Sequence changes in a minibinder against RuvA

The target is Holliday junction branch migration complex subunit RuvA, from Pseudomonadota.

Target sequence: MIAMLTGTLVSLGQSDAIIQVGGVGYYFQASSRCLARMGGKGAEVTVLIDTQIRDDRIILTGFADAGVKDAYHLLQTVQGVGVKAALAILSALSPDDLVLAISAADKAMITRADGVGPKLAQRIVNELAEKVSGFQLGPSASLSQPEETAQLSAPQLSVLGDAVSALVNLGYGRSEAHAAVTLVMRGMDNPSLETVLPLALKELGR

Starting binder: SRRRRRRREVRRLIRLARYYLRRRRNDKYDVALVAAGLNKYIRDVPDDPDADEIDYRLALYYHFRLVRYFQRNFLQ

Predicted structure:
């Protein structure tokens, strides 16, 4: 089992490379983001390797660091996510972006990957949501709801969820987005996404 | 119907997203509202088996483009 290779990149493709170690060339697949981090042809690199044996072939997959390798293995735990899909996702997203997308239930970020449709992206979010909780130290989504949302109706809770999700995807912190949306909804009789979001953005721009 | 109205709305939001992405200057709130509408559509589609795949893929693409635009132009 090959777990790591240190040597010279002698060939570099869009989704694969060859690293030469002591005169031996090792072919490996990798995400485009990993390949970009490894440098160009002729660079001395250390590549983390996952070795798989499929149909009597040895398949090497290379990673720029342990975080990417861990994200790769995490993705493959989802039914329907194989090597190709996992590498496509990691070509579109860093490991941190992947964890964020899953934690925020942001299917949009995941479907940027080639060959990843909305059903697979939803499965990834659903199945990995609890598994990534060990990677994040932030408060749970349910903990952020109880005191500020106890007086809201079901339609108002839907608007709250939509507005907070939108703000998080735009780049605001979840806690500050939730506080801003809750504050502005307090002054409204019939909140909607269209009325709440501009006021919440104004609040966040202070 | 609700399904027909949803299809019309997402297609309108896609057209607005394309319009804003071609302009040099955009209102922060206008961009955020289109992005939020696309985000809501994307979150709702898994519960709608009749959703058009092309509309969903376009919504995802333009939502991503608007979010990146917003972050680069209105966030630090």
């Amino acid at each position: 089992m090959i777990a790591m290779l240190t040597g010279t990149l002698v060939s570099l493709g869009q989704s694969d490379a060859i690293i030469q170690v002591g005169g031996v060339g090792y072919y490996f697949q990798a995400s485009s983001r990993c390949l970009a981090r490894m440098g160009g042809k002729g660079a001395e690199v250390t590549v983390l390797i996952d070795t798989q044996i499929r149909d009597d072939r040895i398949i090497l997959t290379g990673f720029a660091d342990a975080g990417v390798k861990d994200a790769y293995h995490l993705l493959q735990t989802v039914q329907g996510v194989g090597v190709k899909a996992a590498l496509a996702i990691l070509s579109a997203l860093s490991p941190d972006d992947l964890v964020l997308a899953i934690s925020a239930a942001d299917k949009a970020m995941i479907t940027r990957a080639d060959g990843v449709g909305p059903k697979l992206a939803q499965r990834i979010v659903n199945e990995l949501a609890e598994k990534v909780s060990g990677f994040q130290l932030g408060p749970s989504a349910s903990l952020s709801q109880p005191e500020e949302t106890a007086q809201l109706s079901a339609p108002q809770l839907s608007v709250l969820g939509d507005a907070v999700s939108a703000l998080v995807n735009l780049g605001y912190g979840r806690s500050e987005a939730h506080a801003a949306v809750t504050l502005v909804m307090r002054g409204m009789d019939n909140p909607s996404l269209e009325t709440v979001l501009p006021l919440a953005l104004k609040e966040l721009g202070r | 119907s609700r399904r027909r109205r949803r299809r019309r709305e997402v297609r309108r939001l896609i057209r607005l997203a394309r319009y804003y992405l071609r302009r040099r200057r955009n209102d922060k709130y206008d961009v955020a509202l289109v992005a939020a509408g696309l985000n809501k559509y994307i979150r709702d589609v898994p519960d709608d088996p009749d959703a058009d795949e092309i509309d969903y893929r376009l919504a995802l693409y333009y939502h991503f483009r608007l979010v990146r635009y917003f972050q680069r132009n209105f966030l630090q």

All structures and binding effects here are computed estimates, which only experiments could confirm.

Variant 1. The mutation p.Val67Gln replaces a valine in the binder's third helix that rests against target Asn169 and Leu170. The calculation disfavors it. The binder shifts, and Gln67 hydrogen-bonds to the Asn169 backbone but leaves Leu170, so a compact nonpolar side chain may suit this spot better.

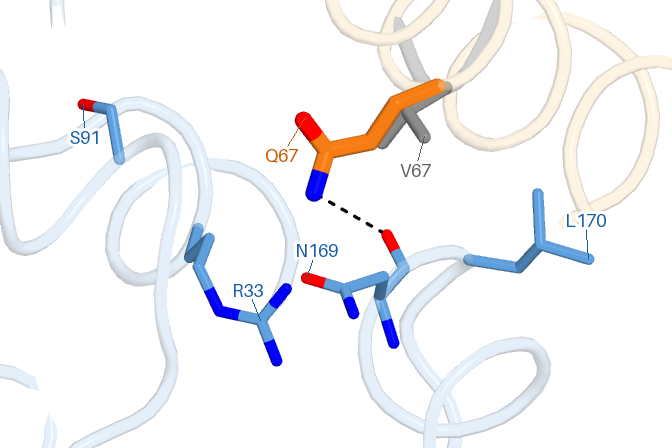
Binder p.Val67Gln near target Asn169 and Leu170, with the old side chain gray, the new one orange and target residues blue. In every panel, a dashed line is a polar contact in that particular model; the text follows the consensus of the predictions, so the two can differ.

Variant 2. In p.Asp47Asn, a binder loop residue with no lasting target contact loses its negative charge. This is favored and becomes the working design. Asn47 makes no lasting contact either, and the altered pose brings binder Asp44 near the like-charged target Asp162. The contacts do not explain the gain.

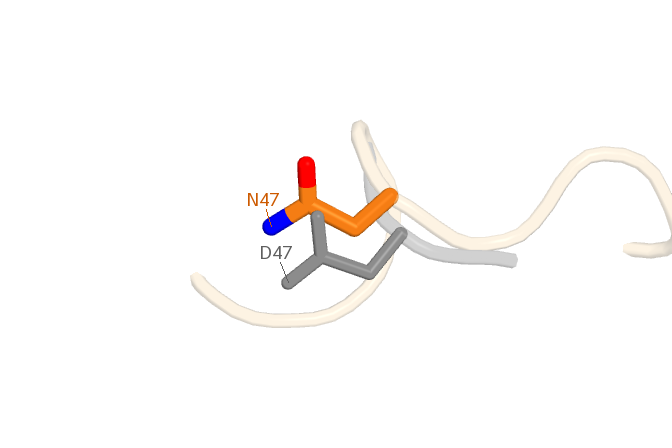
Binder p.Asp47Asn, with no target residue close enough to draw.

Variant 3. The third helix receives p.Tyr61Trp, p.Arg65Leu and p.Phe70Glu. Of the old residues, only Phe70 consistently touches the target, at Leu170 and Tyr172. The set is strongly disfavored. No reliable binding pose emerges; putting a carboxylate against that hydrophobic patch is a plausible cause, though its effect is not isolated.

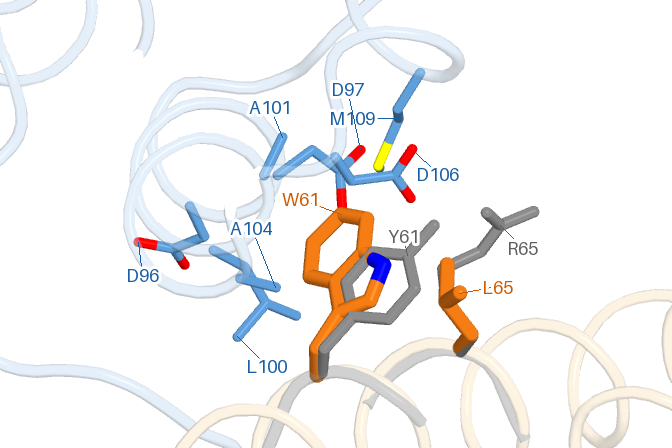
Binder p.Tyr61Trp and p.Arg65Leu overlaid on the earlier pose, near target Leu100, Ala104 and Met109.

Variant 4. This variant combines p.Tyr19Glu, at a first-helix position without regular target contact, with p.Phe70Tyr and p.Gln71Arg. Phe70 lies against target Leu170 and Tyr172, while Gln71 touches Leu170 and hydrogen-bonds to its backbone. The calculation favors the combination, and all three mutations enter the working design. In the shifted pose, Tyr70 keeps the ring's packing and adds a hydrogen bond to Tyr172. Arg71 still leans on Leu170 but bonds to the Asn169 backbone, and Glu19 remains uninvolved. Adding polar bonding while preserving packing may help, but no single mutation can be credited.

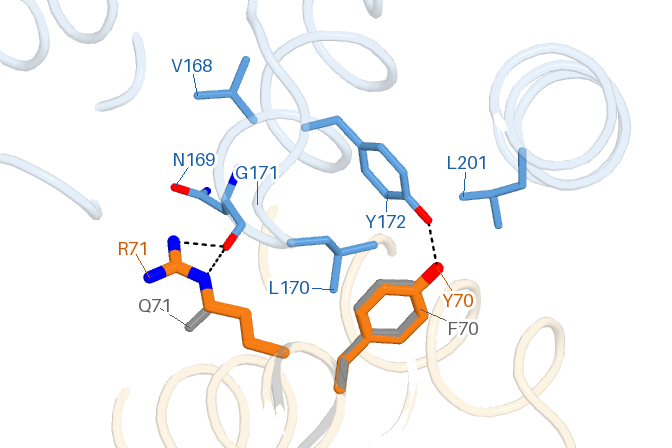
Binder p.Gln71Arg and p.Phe70Tyr beside target Asn169, Leu170 and Tyr172.

Variant 5. Here p.Ala36Ile, p.Val67Tyr and p.Arg71Val are applied together. Ala36, in the binder's second helix, touches target Leu193, Val67 now touches only Asn169, and Arg71 engages Leu170 and the Asn169 backbone. The result is heavily disfavored, and the binder cannot be placed with confidence. Crowding at positions 36 and 67 could contribute, as could the loss of arginine's hydrogen bond.

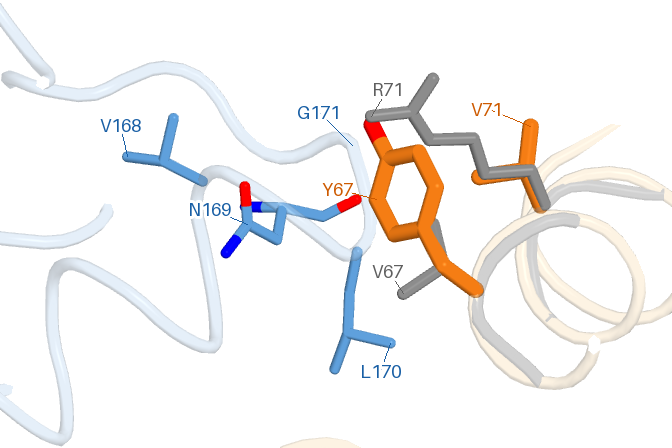
Binder p.Val67Tyr and p.Arg71Val overlaid on the earlier pose, near target Asn169 and Leu170.

Variant 6. The mutations are p.Asn39Gly, p.Tyr56Arg and p.Arg71Trp. Asn39, in the second helix, hydrogen-bonds to target Ser165 and Asn169, Tyr56 has no consistent partner, and Arg71 meets Asn169 and Leu170. The calculation disfavors this variant by a wide margin. The pose moves, and Trp71 contacts Leu170 and bonds to its backbone, while Gly39 and Arg56 make no lasting contact. Glycine removes the asparagine's hydrogen bonds and tends to loosen helices, making it a likely contributor.

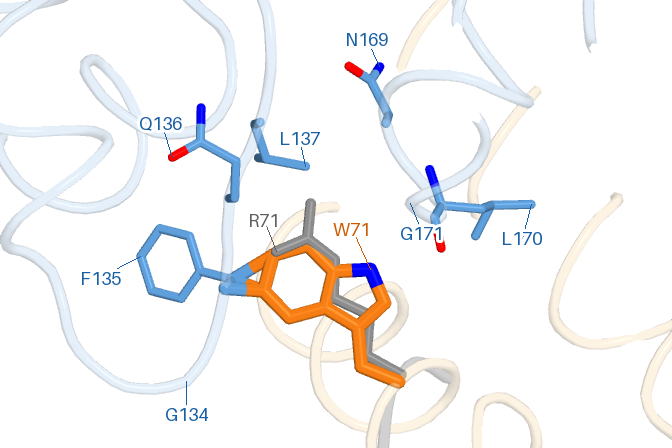
Binder p.Arg71Trp near target Asn169, Leu170 and Gly171.

Variant 7. On its own, p.Asn39Asp swaps the amide that bonds to target Ser165 and Asn169 for a similarly shaped carboxylate. It is disfavored. Both hydrogen bonds survive, but the binder shifts and its Lys40 slips off target Leu193. A negative charge may be unwelcome so near target Asp162.

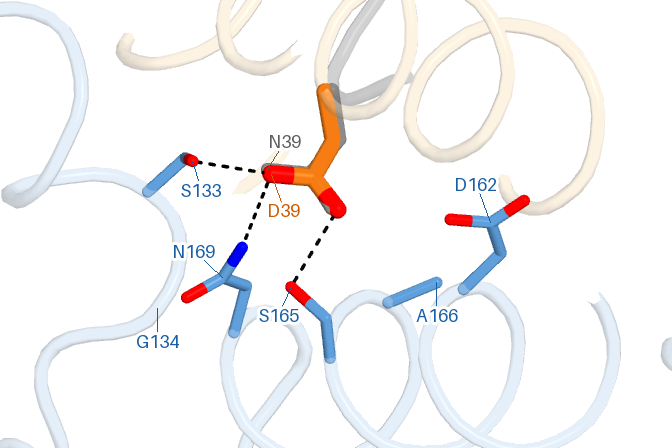
Binder p.Asn39Asp near target Asp162, Ser165 and Asn169.

Variant 8. With p.Asn39Arg, p.Val67Ile and p.Arg71Tyr, the variant alters three binder residues that touch target Asn169. Asn39 also bonds to Ser165, and Arg71 also rests on Leu170. The calculation strongly disfavors the trio. It yields no trustworthy pose, perhaps because too much of the fit around Asn169 changes at once.

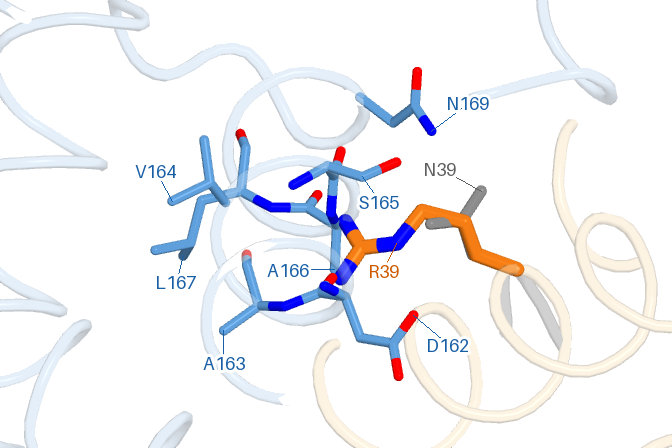
Binder p.Asn39Arg overlaid on the earlier pose, near target Asp162, Ser165 and Asn169.

Variant 9. This set comprises p.Asn39Thr, p.Ile42Tyr and p.Tyr70Met. Asn39 bonds to target Ser165 and Asn169, Ile42 has no stable contact, and Tyr70 sits against Leu170 and Tyr172, hydrogen-bonding to the latter. Together they are sharply disfavored, leaving the binder's placement uncertain. Threonine's shorter reach and methionine's lack of a ring and hydroxyl could both matter.

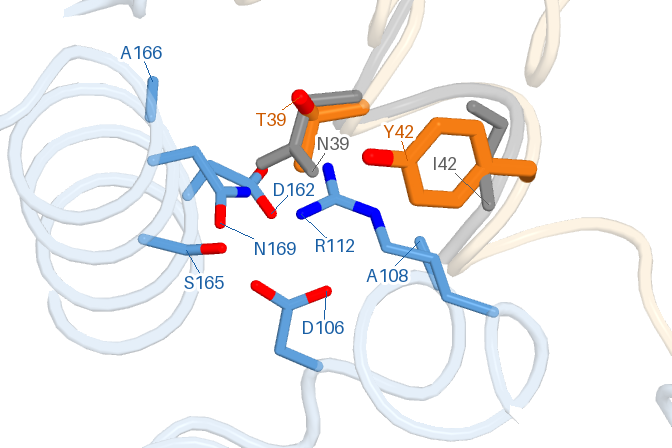
Binder p.Asn39Thr and p.Ile42Tyr overlaid on the earlier pose, near target Asp162, Ser165 and Asn169.

Variant 10. The mutation p.Phe64Tyr adds a hydroxyl to a third-helix ring that has no consistent target contact. It is neither favored nor disfavored, and Phe64 stays. In a changed pose, Tyr64 meets target Leu100, Ala101, Ala104, Asp106 and Met109, and hydrogen-bonds to Asp106. The larger footprint brings no clear predicted benefit, possibly because stripping water from polar groups offsets it.

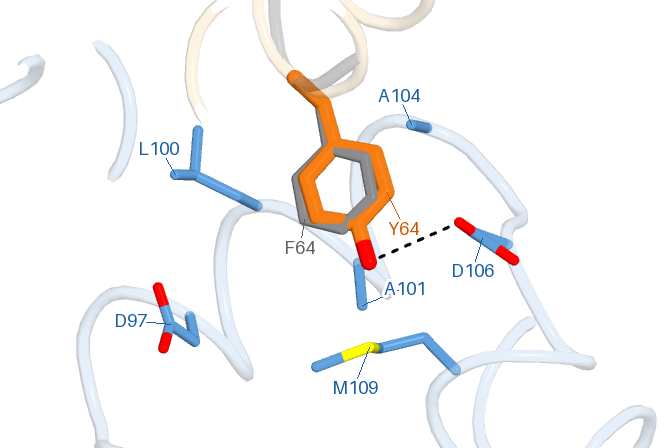
Binder p.Phe64Tyr near target Leu100, Ala104, Asp106 and Met109.

Variant 11. At the end of the binder's second helix, p.Pro46Ala replaces a proline that makes no regular target contact. The calculation favors it, so Ala46 joins the working design. The pose adjusts, although alanine gains no partner. Contacts offer no explanation; relieving proline's constraint on the backbone is one possibility.

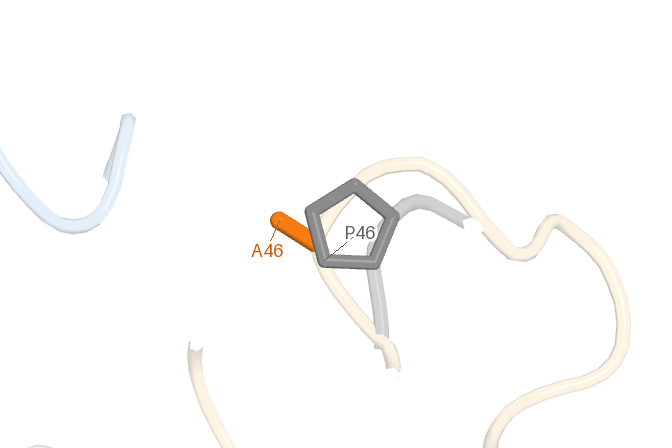
Binder p.Pro46Ala, with no target residue within drawing range.

Variant 12. In p.Ala36Glu, a longer, acidic side chain replaces the methyl group touching target Leu193. This is strongly disfavored. No dependable pose is found, suggesting that glutamate is too large or too polar for this leucine-lined site.

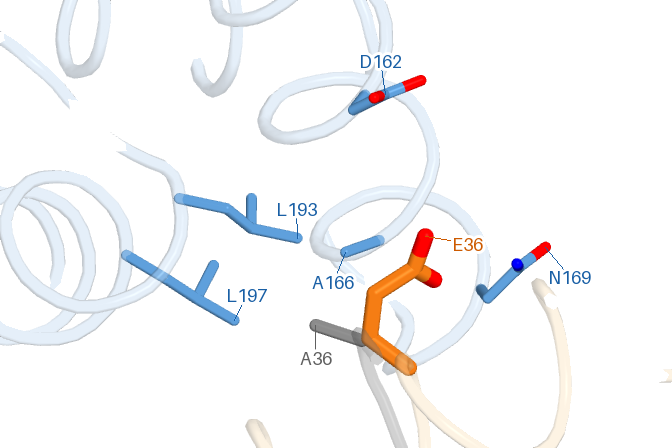
Binder p.Ala36Glu near target Asp162, Leu193 and Leu197.

Variant 13. The mutation p.Arg71His replaces the arginine that lies along target Leu170 and bonds to the Asn169 backbone. The calculation disfavors the exchange. As the binder shifts, His71 bonds to the Leu170 backbone but loses the packing. Binder Phe64 also leaves target Leu100, which it touches in the current working design. Histidine may lack the reach to pack and hydrogen-bond at once.

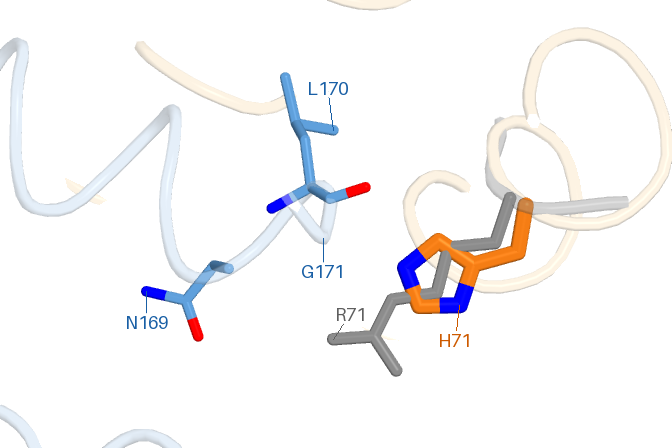
Binder p.Arg71His beside target Asn169, Leu170 and Gly171.

Variant 14. With p.Asn39Leu, a nonpolar residue of similar size replaces the hydrogen-bonding partner of target Ser165 and Asn169. The mutation is disfavored. Leu39 nestles against Ser165, Ala166 and Asn169 but cannot hydrogen-bond to them. In the new pose, binder Val67 regains Leu170 and Asp44 moves away from Asp162, while Arg43 loses Ser165 and Phe64 loses Leu100. Packing apparently cannot substitute for the amide's polar bonds.

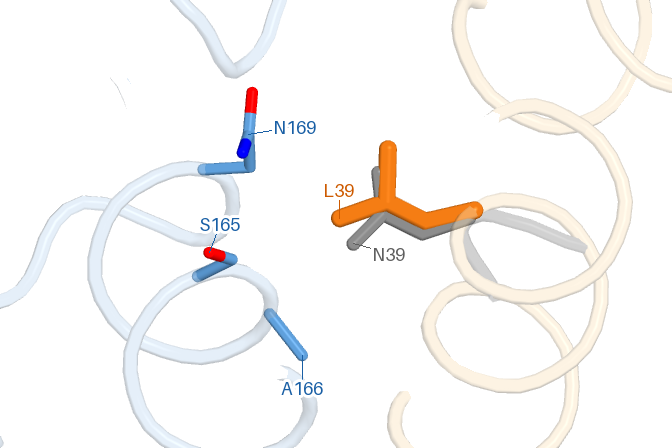
Binder p.Asn39Leu beside target Ser165, Ala166 and Asn169.

Variant 15. This variant carries p.Ala36Tyr, p.Asn39Arg and p.Leu60Arg. Ala36 touches target Leu193, Asn39 bonds to Ser165 and Asn169, and third-helix Leu60 has no persistent contact. The calculation heavily disfavors the group and settles on no convincing pose. Bulky residues on successive turns of the second helix may obstruct its approach, though the individual effects cannot be separated.

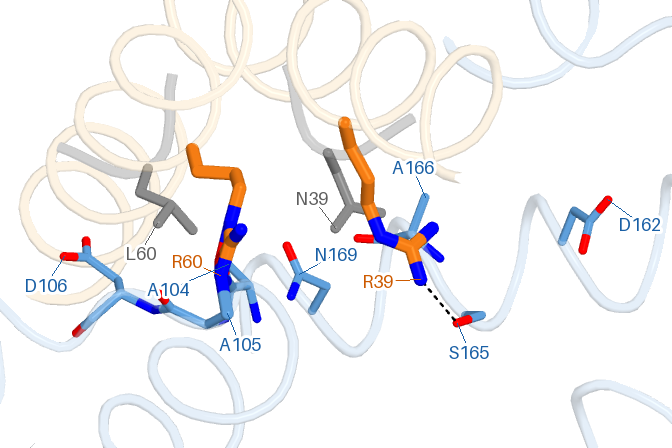
Binder p.Asn39Arg and p.Leu60Arg near target Asp106, Ser165 and Asn169.

Variant 16. The mutation p.Ala36Phe puts an aromatic ring where alanine meets target Leu193. It is disfavored by a large margin. Phe36 instead reaches Ala166, Leu170, Leu197 and Leu201, and binder Ala32, Phe64 and Val67 pick up Leu201, Gln136 and Leu170, respectively. However, binder Tyr29 loses Pro198, Leu33 loses Glu194, and Glu9 moves away from the like-charged Glu194. Since glutamate also fares poorly here, size is probably a problem: even a hydrophobic replacement disturbs neighboring packing.

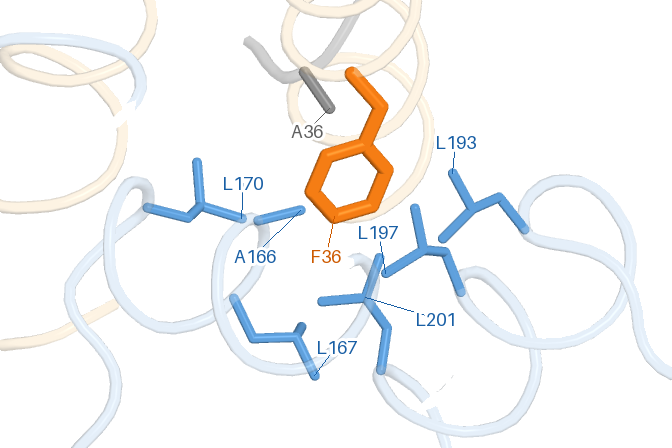
Binder p.Ala36Phe among target Ala166, Leu170, Leu197 and Leu201.

The best design is variant 11, carrying p.Tyr19Glu, p.Pro46Ala, p.Asp47Asn, p.Phe70Tyr and p.Gln71Arg. The calculation strongly favors it over the starting binder and models its interface with confidence.

Final binder: SRRRRRRREVRRLIRLAREYLRRRRNDKYDVALVAAGLNKYIRDVANDPDADEIDYRLALYYHFRLVRYYRRNFLQ

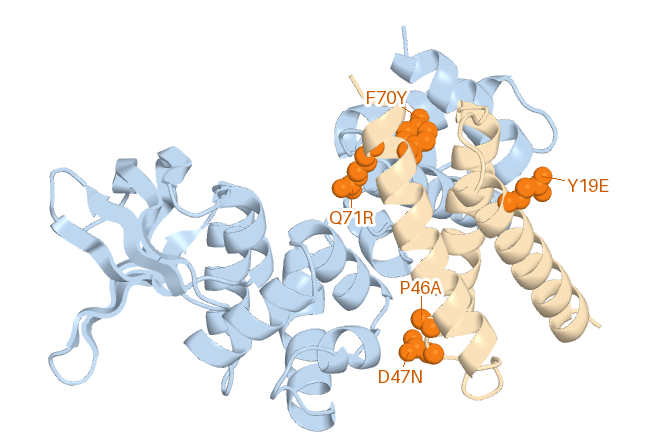
The final complex, with the target pale blue, the binder pale orange and side chains that differ from the start as orange spheres.

Against RuvA, the predictions favor a binder whose second helix combines close packing with polar bonds. Binder Tyr29 and Leu33 cover the patch around target Leu197, Pro198 and Leu201, and Lys40 and Arg43 form salt bridges with Asp162, although none of these binder residues is varied here. Position 36 appears to need a small side chain against Leu193, and position 39 a neutral amide for Ser165 and Asn169.

On the third helix, binder His63 and a compact Val67 meet target Asn169, and Phe64 touches Leu100. The preferred combination has an aromatic ring with a hydroxyl at position 70, facing Leu170 and Tyr172, and a long hydrogen-bond donor at 71, reaching the Asn169 backbone. Binder Leu75 adds packing against Gly171 and Tyr172. Outside the contact surface, Ala46 and Asn47 are also favored.

The predictions argue against bulk or negative charge at 36, acidic or nonpolar replacements at 39, glutamine at 67 and histidine at 71. Extra contacts alone do not improve predicted binding, particularly when they cost packing or hydrogen bonds already in place.